# Mutating a minibinder against a bacterial cupin

The target, a bacterial cupin: MRPARRMWGVDDGDRIDGGTQMDPISPDLRTVANLEDGDWQALGPGESILQLDDSLRIGTGFHVYRLEPGASSTPHEHTCDEHFLVLDGDLVDHDGFRYGPGDMVMLRRGTRHNSRTETGCTIAVFIATPEVNL

The starting binder, a 69-residue minibinder: MSLEERLRRLNENQMELLVRQYVKARRRAAEAGSPEEALEEFRRFQEWAAELLENYARRALRLIRRAAQ

Predicted starting complex, target first:
């Protein structure tokens, strides 16, 4: 049973038997969102988020954040380390540091900043705890 | 996580966004140069809030339907 969006049946003959194969991942253990057709939420003018884990406070855990051209994030302070990957576009912090596609970034807990984009940007983000607006 | 807990989280997230954007709209209205500009700030907030509430309704319905399966 293969990648054509397949299913499962089980018996000793065709299930990779219990001693040599693993069970399929249960549907309730797998969550998938795609950037092209996911449930994007508006966080405010020019800001949107694709929140993968809806059991978490919005903007925490692993999520994707998007700024429209000309938009800025709200000035804030991080309460934990922030990790992000720039997937597309340009992003510039208040101090002039420019990020671009493929940059993997870590900002330590306590960092205070805001960012802006000229052309729009999409970043994958992990933050364990919510940031605090300044 | 139970359906009740998921709906509560969704509601909490919704309320946080609404309050935040209302406070911003109120501040911009207070800084406006005329009553007409101030009203336009609240009109923009109202339009955005309507979209947010529609998104909430769709998300809540999906959670309810999923739990009924």
């Amino acid at each position: 049973m293969r990648p054509a969006r397949r299913m499962w049946g089980v018996d000793d003959g065709d299930r990779i038997d219990g001693g040599t194969q693993m069970d399929p991942i249960s549907p309730d253990l797998r969550t998938v969102a795609n950037l092209e057709d996911g449930d994007w939420q508006a966080l405010g003018p020019g800001e949107s988020i694709l929140q993968l884990d809806d059991s978490l406070r919005i903007g925490t855990g692993f999520h994707v954040y998007r700024l429209e051209p000309g938009a800025s994030s709200t000035p804030h302070e991080h309460t934990c380390d922030e990790h992000f990957l720039v997937l597309d576009g340009d992003l510039v912090d208040h101090d002039g540091f420019r990020y671009g596609p493929g940059d993997m970034v870590m900002l330590r807990r306590g960092t205070r900043h805001n960012s802006r984009t000229e052309t729009g940007c999409t970043i994958a983000v992990f933050i364990a705890t919510p940031e605090v607006n300044l | 996580m139970s359906l009740e807990e998921r709906l509560r989280r969704l509601n909490e997230n919704q309320m946080e966004l609404l309050v935040r954007q209302y406070v911003k709209a109120r501040r911009r209205a207070a800084e406006a140069g005329s009553p007409e500009e101030a009203l336009e700030e609240f009109r923009r907030f109202q339009e955005w809030a309507a979209e947010l509430l529609e998104n909430y309704a769709r998300r809540a319905l999906r959670l309810i339907r999923r739990a009924a399966q």

The site spans the target's strand residues Gln41 to Gly44 and Glu47, along with loop residues Asp39, Trp40, Pro45, Asp54 to Ile58, Ser72 to Thr74 and Asn133. All structures and binding changes here are computed, not measured. Mutations are always in the binder, and each mutant is built on and compared with the working design, the best so far.

## The loops around target Asp39 and Arg57

Problem: E16F and K24R alter helix 1, and L63R helix 2. The starting binder has no reliable pose, so the old contacts are unknown. Is the predicted effect on affinity enhancing, neutral or detrimental?

Solution: Enhancing, and this becomes the working design. Phe16 rests against target Arg57 and Ile58. Arg24 lies on target Thr74, pairs with Glu131 and hydrogen-bonds to Asn133, while Arg63 forms salt bridges with target Asp39 and Asp54. Complementary charges may help settle the pose, though no mutation is tested alone.

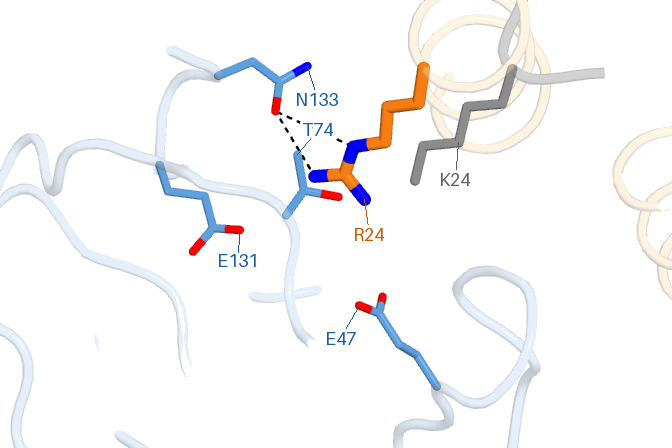
K24R near target Glu47, Thr74, Glu131 and Asn133, with the old side chain gray, the new one orange and the target's residues blue. In every panel, a dashed line is a polar contact in that particular model; the text goes by what most predictions agree on, which may be fewer bonds.

Problem: R59E replaces a helix 2 arginine that pairs with target Asp39, touches Gln41 and hydrogen-bonds to the Trp40 backbone. Which way does predicted binding move?

Solution: Sharply downward. The mutant has no dependable pose, probably because glutamate puts negative charge beside target Asp39.

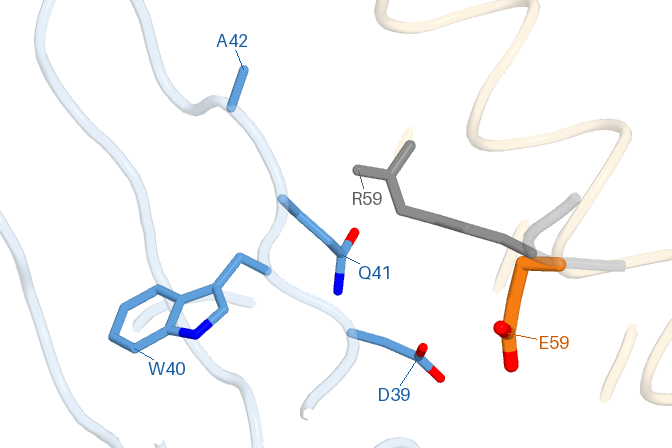
R59E with target Asp39, Trp40, Gln41 and Ala42.

Problem: R9M and N13D change helix 1. Arg9 hydrogen-bonds to the backbone of target Ser55, close to the like charge of Arg57. Asn13 hydrogen-bonds to target Arg57 and the Leu56 and Ile58 backbone. Is the modelled binder better, worse or equivalent?

Solution: Better, and both mutations are kept. Met9 lies along target Ser55 to Arg57. Asp13 and the binder's Glu12 now form salt bridges with that arginine, though Phe16 leaves the loop. Trading repulsion for attraction plausibly explains the gain.

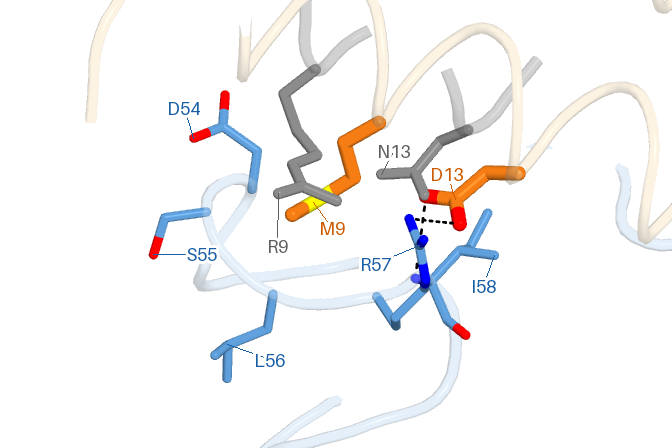
N13D and R9M with target Asp54 to Ile58.

## Target Ala42 to Pro45 and the surrounding contacts

Problem: Q21L and R28M remove a glutamine that hydrogen-bonds to target Glu47 and the Leu43 backbone, and an arginine that grazes target Ser72. Is the pair predicted to be harmful or helpful?

Solution: Very harmful, apparently, and the pose becomes uncertain. Leucine's side chain cannot make the glutamine's hydrogen bonds, although R28M may contribute too.

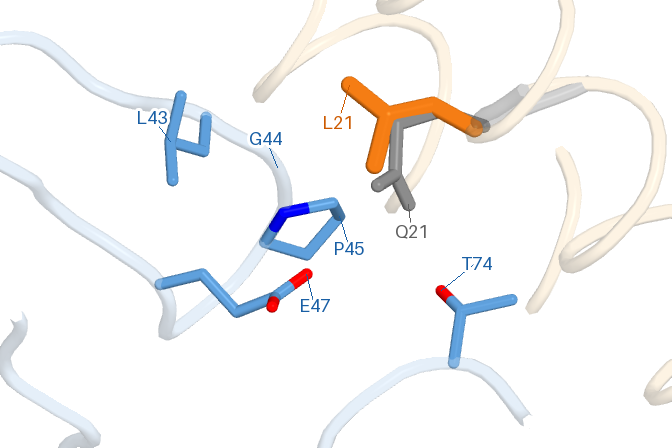
Q21L, laid onto the earlier pose, with target Leu43, Gly44, Pro45, Glu47 and Thr74.

Problem: M1Y, R20H and F45A come together. Met1 brushes target Ser55, Arg20 rests on target Asn133, and Phe45 has no lasting target contact. Could you assess whether they make a better or worse predicted binder?

Solution: A far worse one, without a settled pose. Histidine lacks arginine's reach, and losing Phe45 might loosen the binder's own fold, but the contacts do not single out a cause.

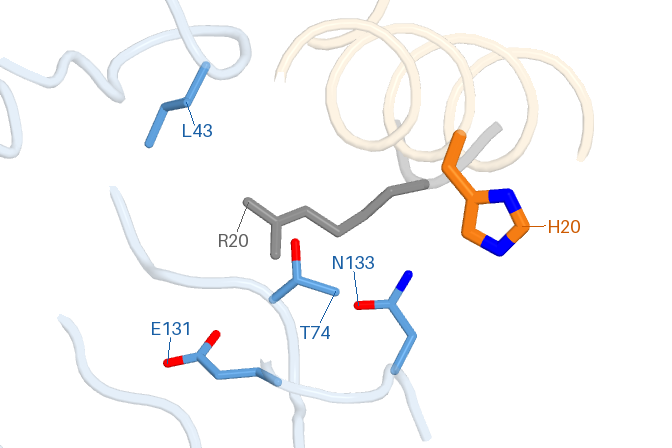
R20H, laid onto the earlier pose, with target Leu43, Thr74, Glu131 and Asn133.

Problem: E12Y, R59N and R66S replace residues that, respectively, pair with target Arg57, touch Gln41 and pair with Asp54. How would you classify the predicted effect on affinity?

Solution: Strongly detrimental, and no trustworthy pose emerges. Removing charged partners for both target Arg57 and Asp54 is a likely cause, and asparagine may be too short at position 59.

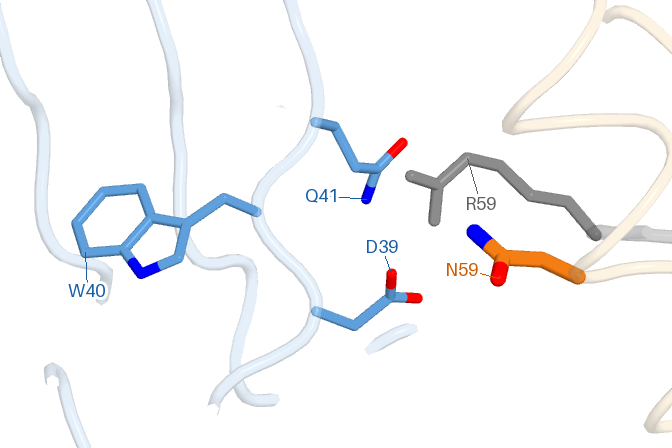
R59N, laid onto the earlier pose, with target Asp39, Trp40 and Gln41.

Problem: M9W and W48I replace the methionine along target Ser55 to Arg57 and a helix 2 tryptophan that covers target Ala42 to Pro45, hydrogen-bonding to the Ala42 backbone. Which direction does modelled binding take?

Solution: Steeply downward, with the pose no longer defined. Tryptophan may crowd the loop, or branched isoleucine may cover the strand less well than a flat ring.

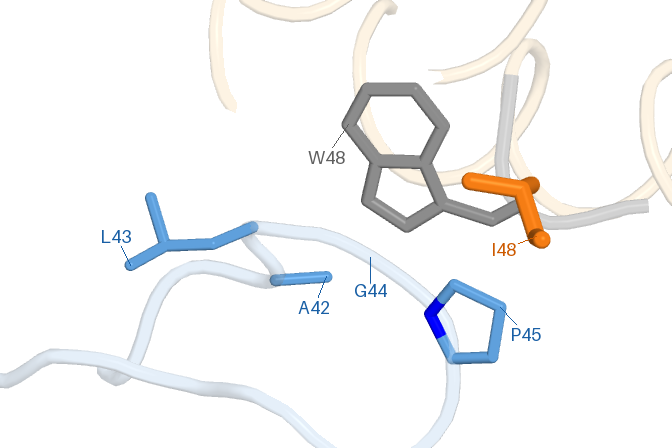
W48I with target Ala42, Leu43, Gly44 and Pro45.

Problem: E12A and R28K change the glutamate paired with target Arg57 and the arginine that just reaches target Ser72. Is the predicted binder better, worse or equivalent?

Solution: Worse, and its placement is unreliable. Since R28K preserves charge at a marginal contact, the lost Glu12 salt bridge is the likelier cause.

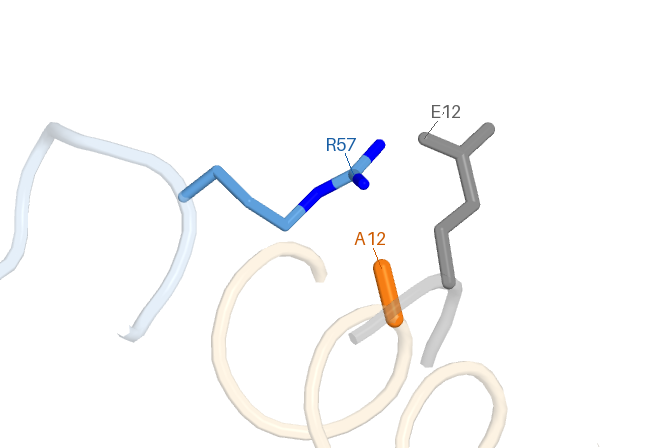
E12A with target Arg57.

Problem: W48F and R62K replace the tryptophan over target Ala42 to Pro45 and an arginine paired with target Asp39. Are they expected to harm or help binding?

Solution: To help, apparently, and both join the working design. Phe48 covers the same stretch without the hydrogen bond, Lys62 keeps the salt bridge, and the binder's Glu51 now touches target Ala42. An aromatic face seems sufficient at position 48, though the source of the gain is unclear.

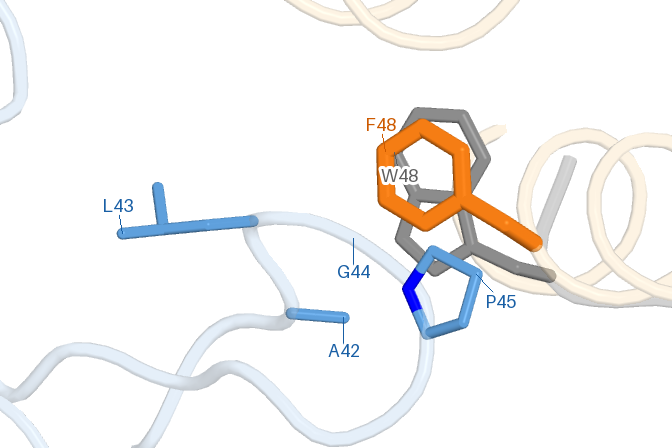
W48F with target Ala42, Leu43, Gly44 and Pro45.

## Helix 2 and target Gln41 and Asp54

Problem: Q14Y changes a helix 1 residue with no persistent target contact. R59Q replaces an arginine now bonded to target Asp39, Gln41 and the Trp40 backbone. Would you judge the modelled binder better or worse?

Solution: Better, and both are carried forward. Tyr14 hydrogen-bonds to target Gln41, while Gln59 touches it and hydrogen-bonds to Asp39. The binder's Arg20 and Asn55 gain hydrogen bonds to the backbone of target Leu43 and Ala42, respectively, though Gln21 loses its own. Position 59 seems to need a long hydrogen-bond donor more than a positive charge.

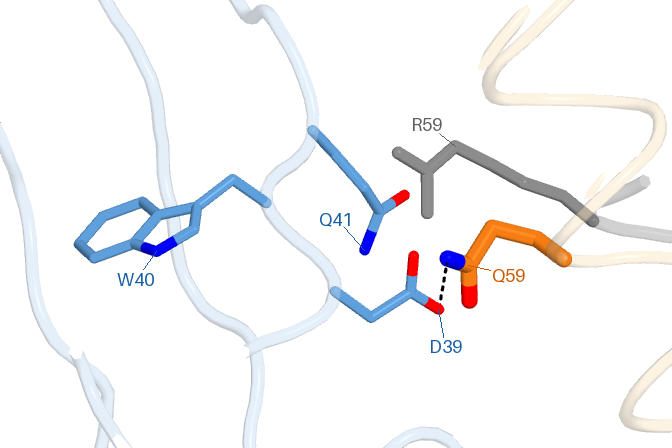
R59Q with target Asp39, Trp40 and Gln41.

Problem: Y14H and N55H put histidines in place of residues that hydrogen-bond to target Gln41 and the Ala42 backbone. Is the computed effect on affinity enhancing, neutral or detrimental?

Solution: Severely detrimental, leaving no credible pose. Histidine can hydrogen-bond, but perhaps lacks tyrosine's reach or asparagine's geometry.

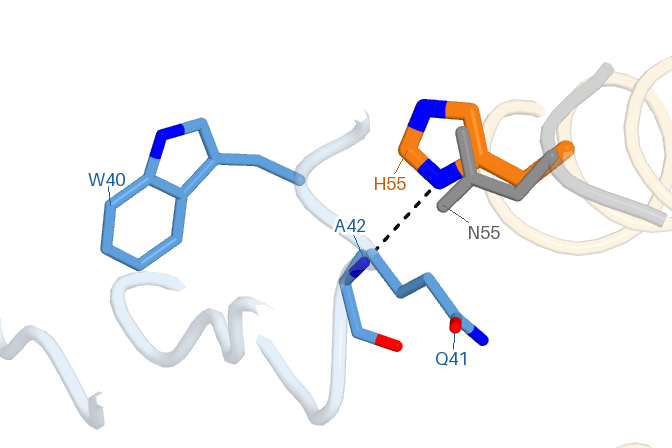
N55H with target Trp40, Gln41 and Ala42.

Problem: L61R replaces a helix 2 leucine that makes no regular contact with the target. Where does predicted binding move?

Solution: Nowhere; it stays about flat, and Leu61 remains. The arginine finds no partner either, which probably explains the indifference.

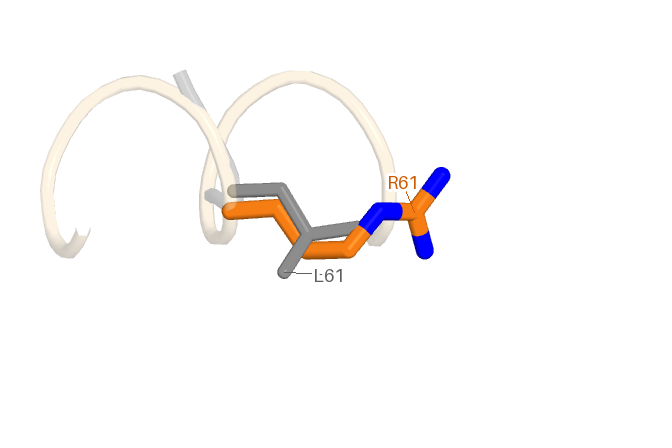
L61R, with no target residue close enough to draw.

Problem: F16N and R63N replace a phenylalanine that now skims target Asn133 and an arginine that leans on target Asp54 and hydrogen-bonds to its backbone. Better, worse or equivalent in the prediction?

Solution: Worse. Neither asparagine holds a target contact, and the binder's Arg20 and Asn55 lose their bonds to the strand backbone, despite new contacts elsewhere. Asparagine may be too short to anchor position 63.

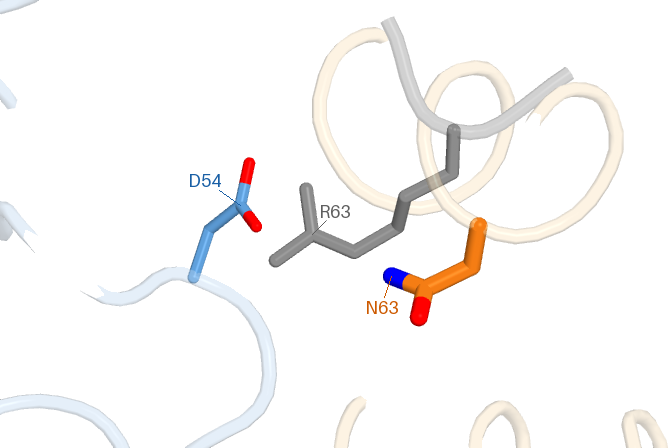
R63N with target Asp54.

Problem: R63G and R66L remove the arginines that engage target Asp54 through its backbone and its charge, respectively. Harmful or helpful to predicted binding?

Solution: Very harmful, apparently. Neither replacement stays in touch with the target, and the same strand bonds disappear. The binder's Arg6 picks up target Asp54, seemingly without compensating. Glycine may also weaken the helix.

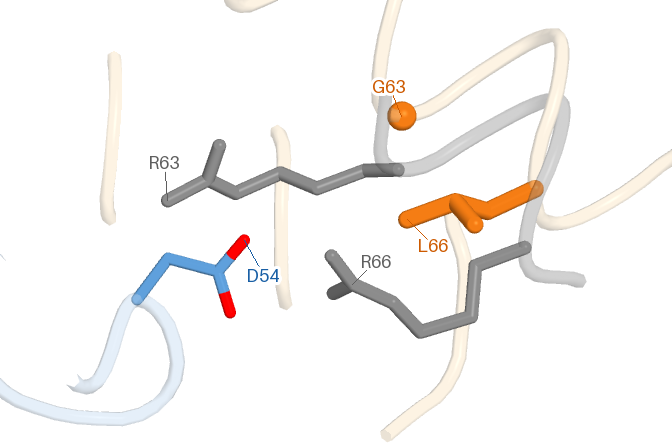
R63G and R66L with target Asp54.

## The middle of helix 1 and the edge by target Asp39

Problem: Q21N shortens a glutamine that now rests against target Gly44 and Pro45. Could you assess whether the predicted binder is better or worse?

Solution: Better, and the mutation is kept. Asn21 hydrogen-bonds to the backbone of target Leu43, restoring the bond Gln21 had lost. As this is the only mutation, the shorter amide likely fits the spacing better.

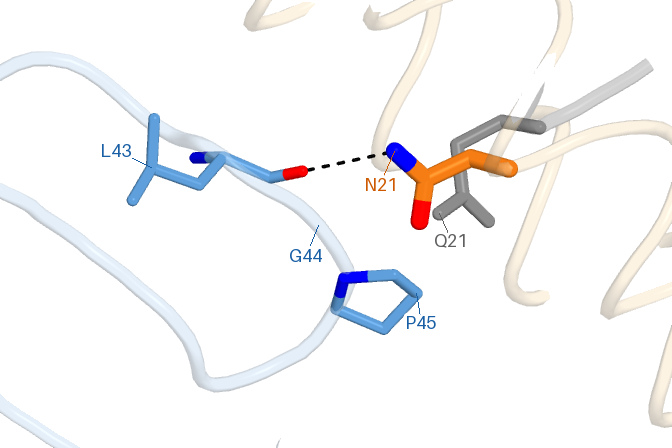
Q21N with target Leu43, Gly44 and Pro45.

Problem: V23R replaces a helix 1 valine with no sustained target contact. How would you classify its predicted effect on affinity?

Solution: Neutral, so Val23 stays. Arginine does not engage the target either, and charge away from the interface seems to add little.

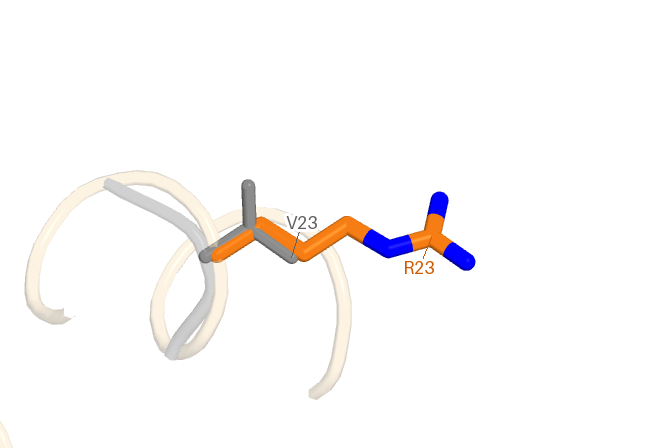
V23R, with no target residue close enough to draw.

Problem: R58K and R63H alter helix 2. Arg58 lies against target Asp39, pairs with it and hydrogen-bonds to the Trp40 backbone, while Arg63 bonds to the backbone of target Asp54. Which way does computed binding go?

Solution: Far downward. Lys58 retains only the salt bridge, and His63 touches target Asp54 without the hydrogen bond. Arginine's ability to reach and bond to backbone may matter beyond its charge.

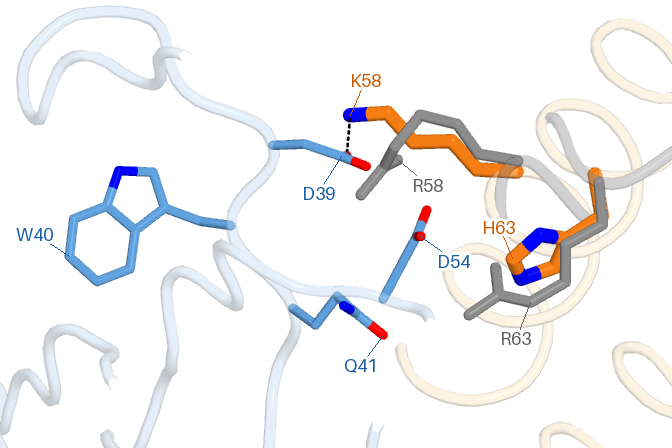
R58K and R63H with target Asp39, Trp40, Gln41 and Asp54.

Problem: R24K and N55Q replace an arginine that pairs with target Glu47 and hydrogen-bonds to Ser72 and Thr74, and the asparagine bonded to the target's Ala42 backbone. Is the modelled binder better, worse or equivalent?

Solution: About equivalent, and neither is adopted. Lys24 keeps target Glu47 and Thr74, and Gln55 keeps the backbone bond. Gains and losses elsewhere, including Arg58 parting from target Asp39, may cancel out.

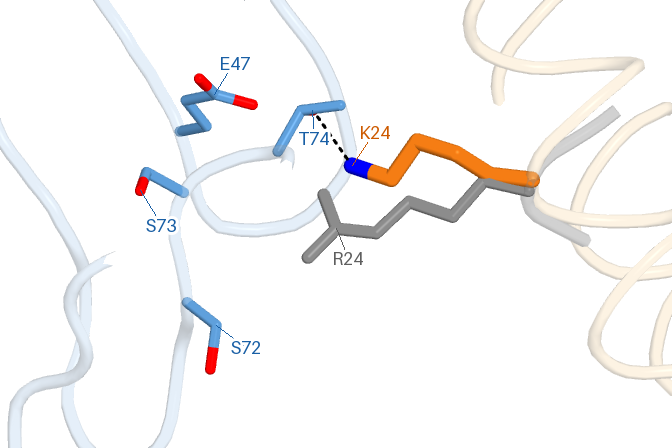
R24K with target Glu47, Ser72, Ser73 and Thr74.

Problem: R6A and Q59S shorten an arginine in glancing contact with target Asp54 and Ser55, and the glutamine hydrogen-bonded to target Asp39. Are they predicted to harm or help?

Solution: To harm greatly, apparently. Ala6 loses touch with the target, Ser59 scarcely reaches target Gln41, and the binder's Asn55 and Arg58 lose their backbone bonds. Serine is probably too short, though R6A may share the blame.

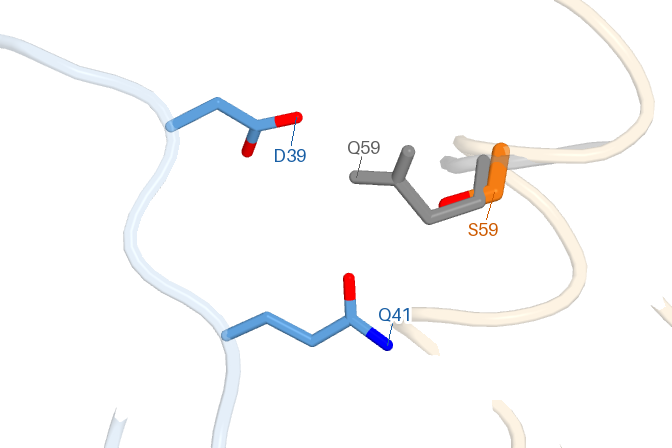
Q59S with target Asp39 and Gln41.

## What this target wants

The best design overall carries E16F, K24R, L63R, R9M, N13D, W48F, R62K, Q14Y, R59Q and Q21N. It has a confidently modelled interface and is predicted to bind far better than the start.

Its sequence: MSLEERLRMLNEDYMFLLVRNYVRARRRAAEAGSPEEALEEFRRFQEFAAELLENYARQALKRIRRAAQ

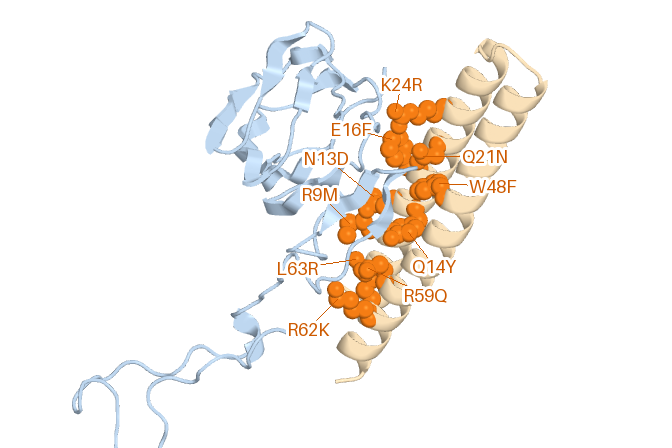
The final complex, with the target pale blue, the binder pale orange and side chains that differ from the start as orange spheres.

On helix 1, the predictions favor methionine at 9 and acids at 12 and 13 around target Arg57, tyrosine at 14 for Gln41, and a positive residue at 24 for Glu47. Along the target's strand, they favor backbone hydrogen bonds from Arg20, Asn21 and an amide at 55, with an aromatic ring at 48 over Ala42 to Pro45. Facing target Asp39 and Asp54, they favor arginines at 58, 63 and 66, a positive residue at 62, and a long donor such as glutamine at 59.

They disfavor an acid at 59 and, judging from combined mutants, short side chains at 59 or 63, loss of the acid at 12, and histidine in place of the hydrogen-bonding residues. Arginines at 23 or 61, away from the target, bring no predicted benefit.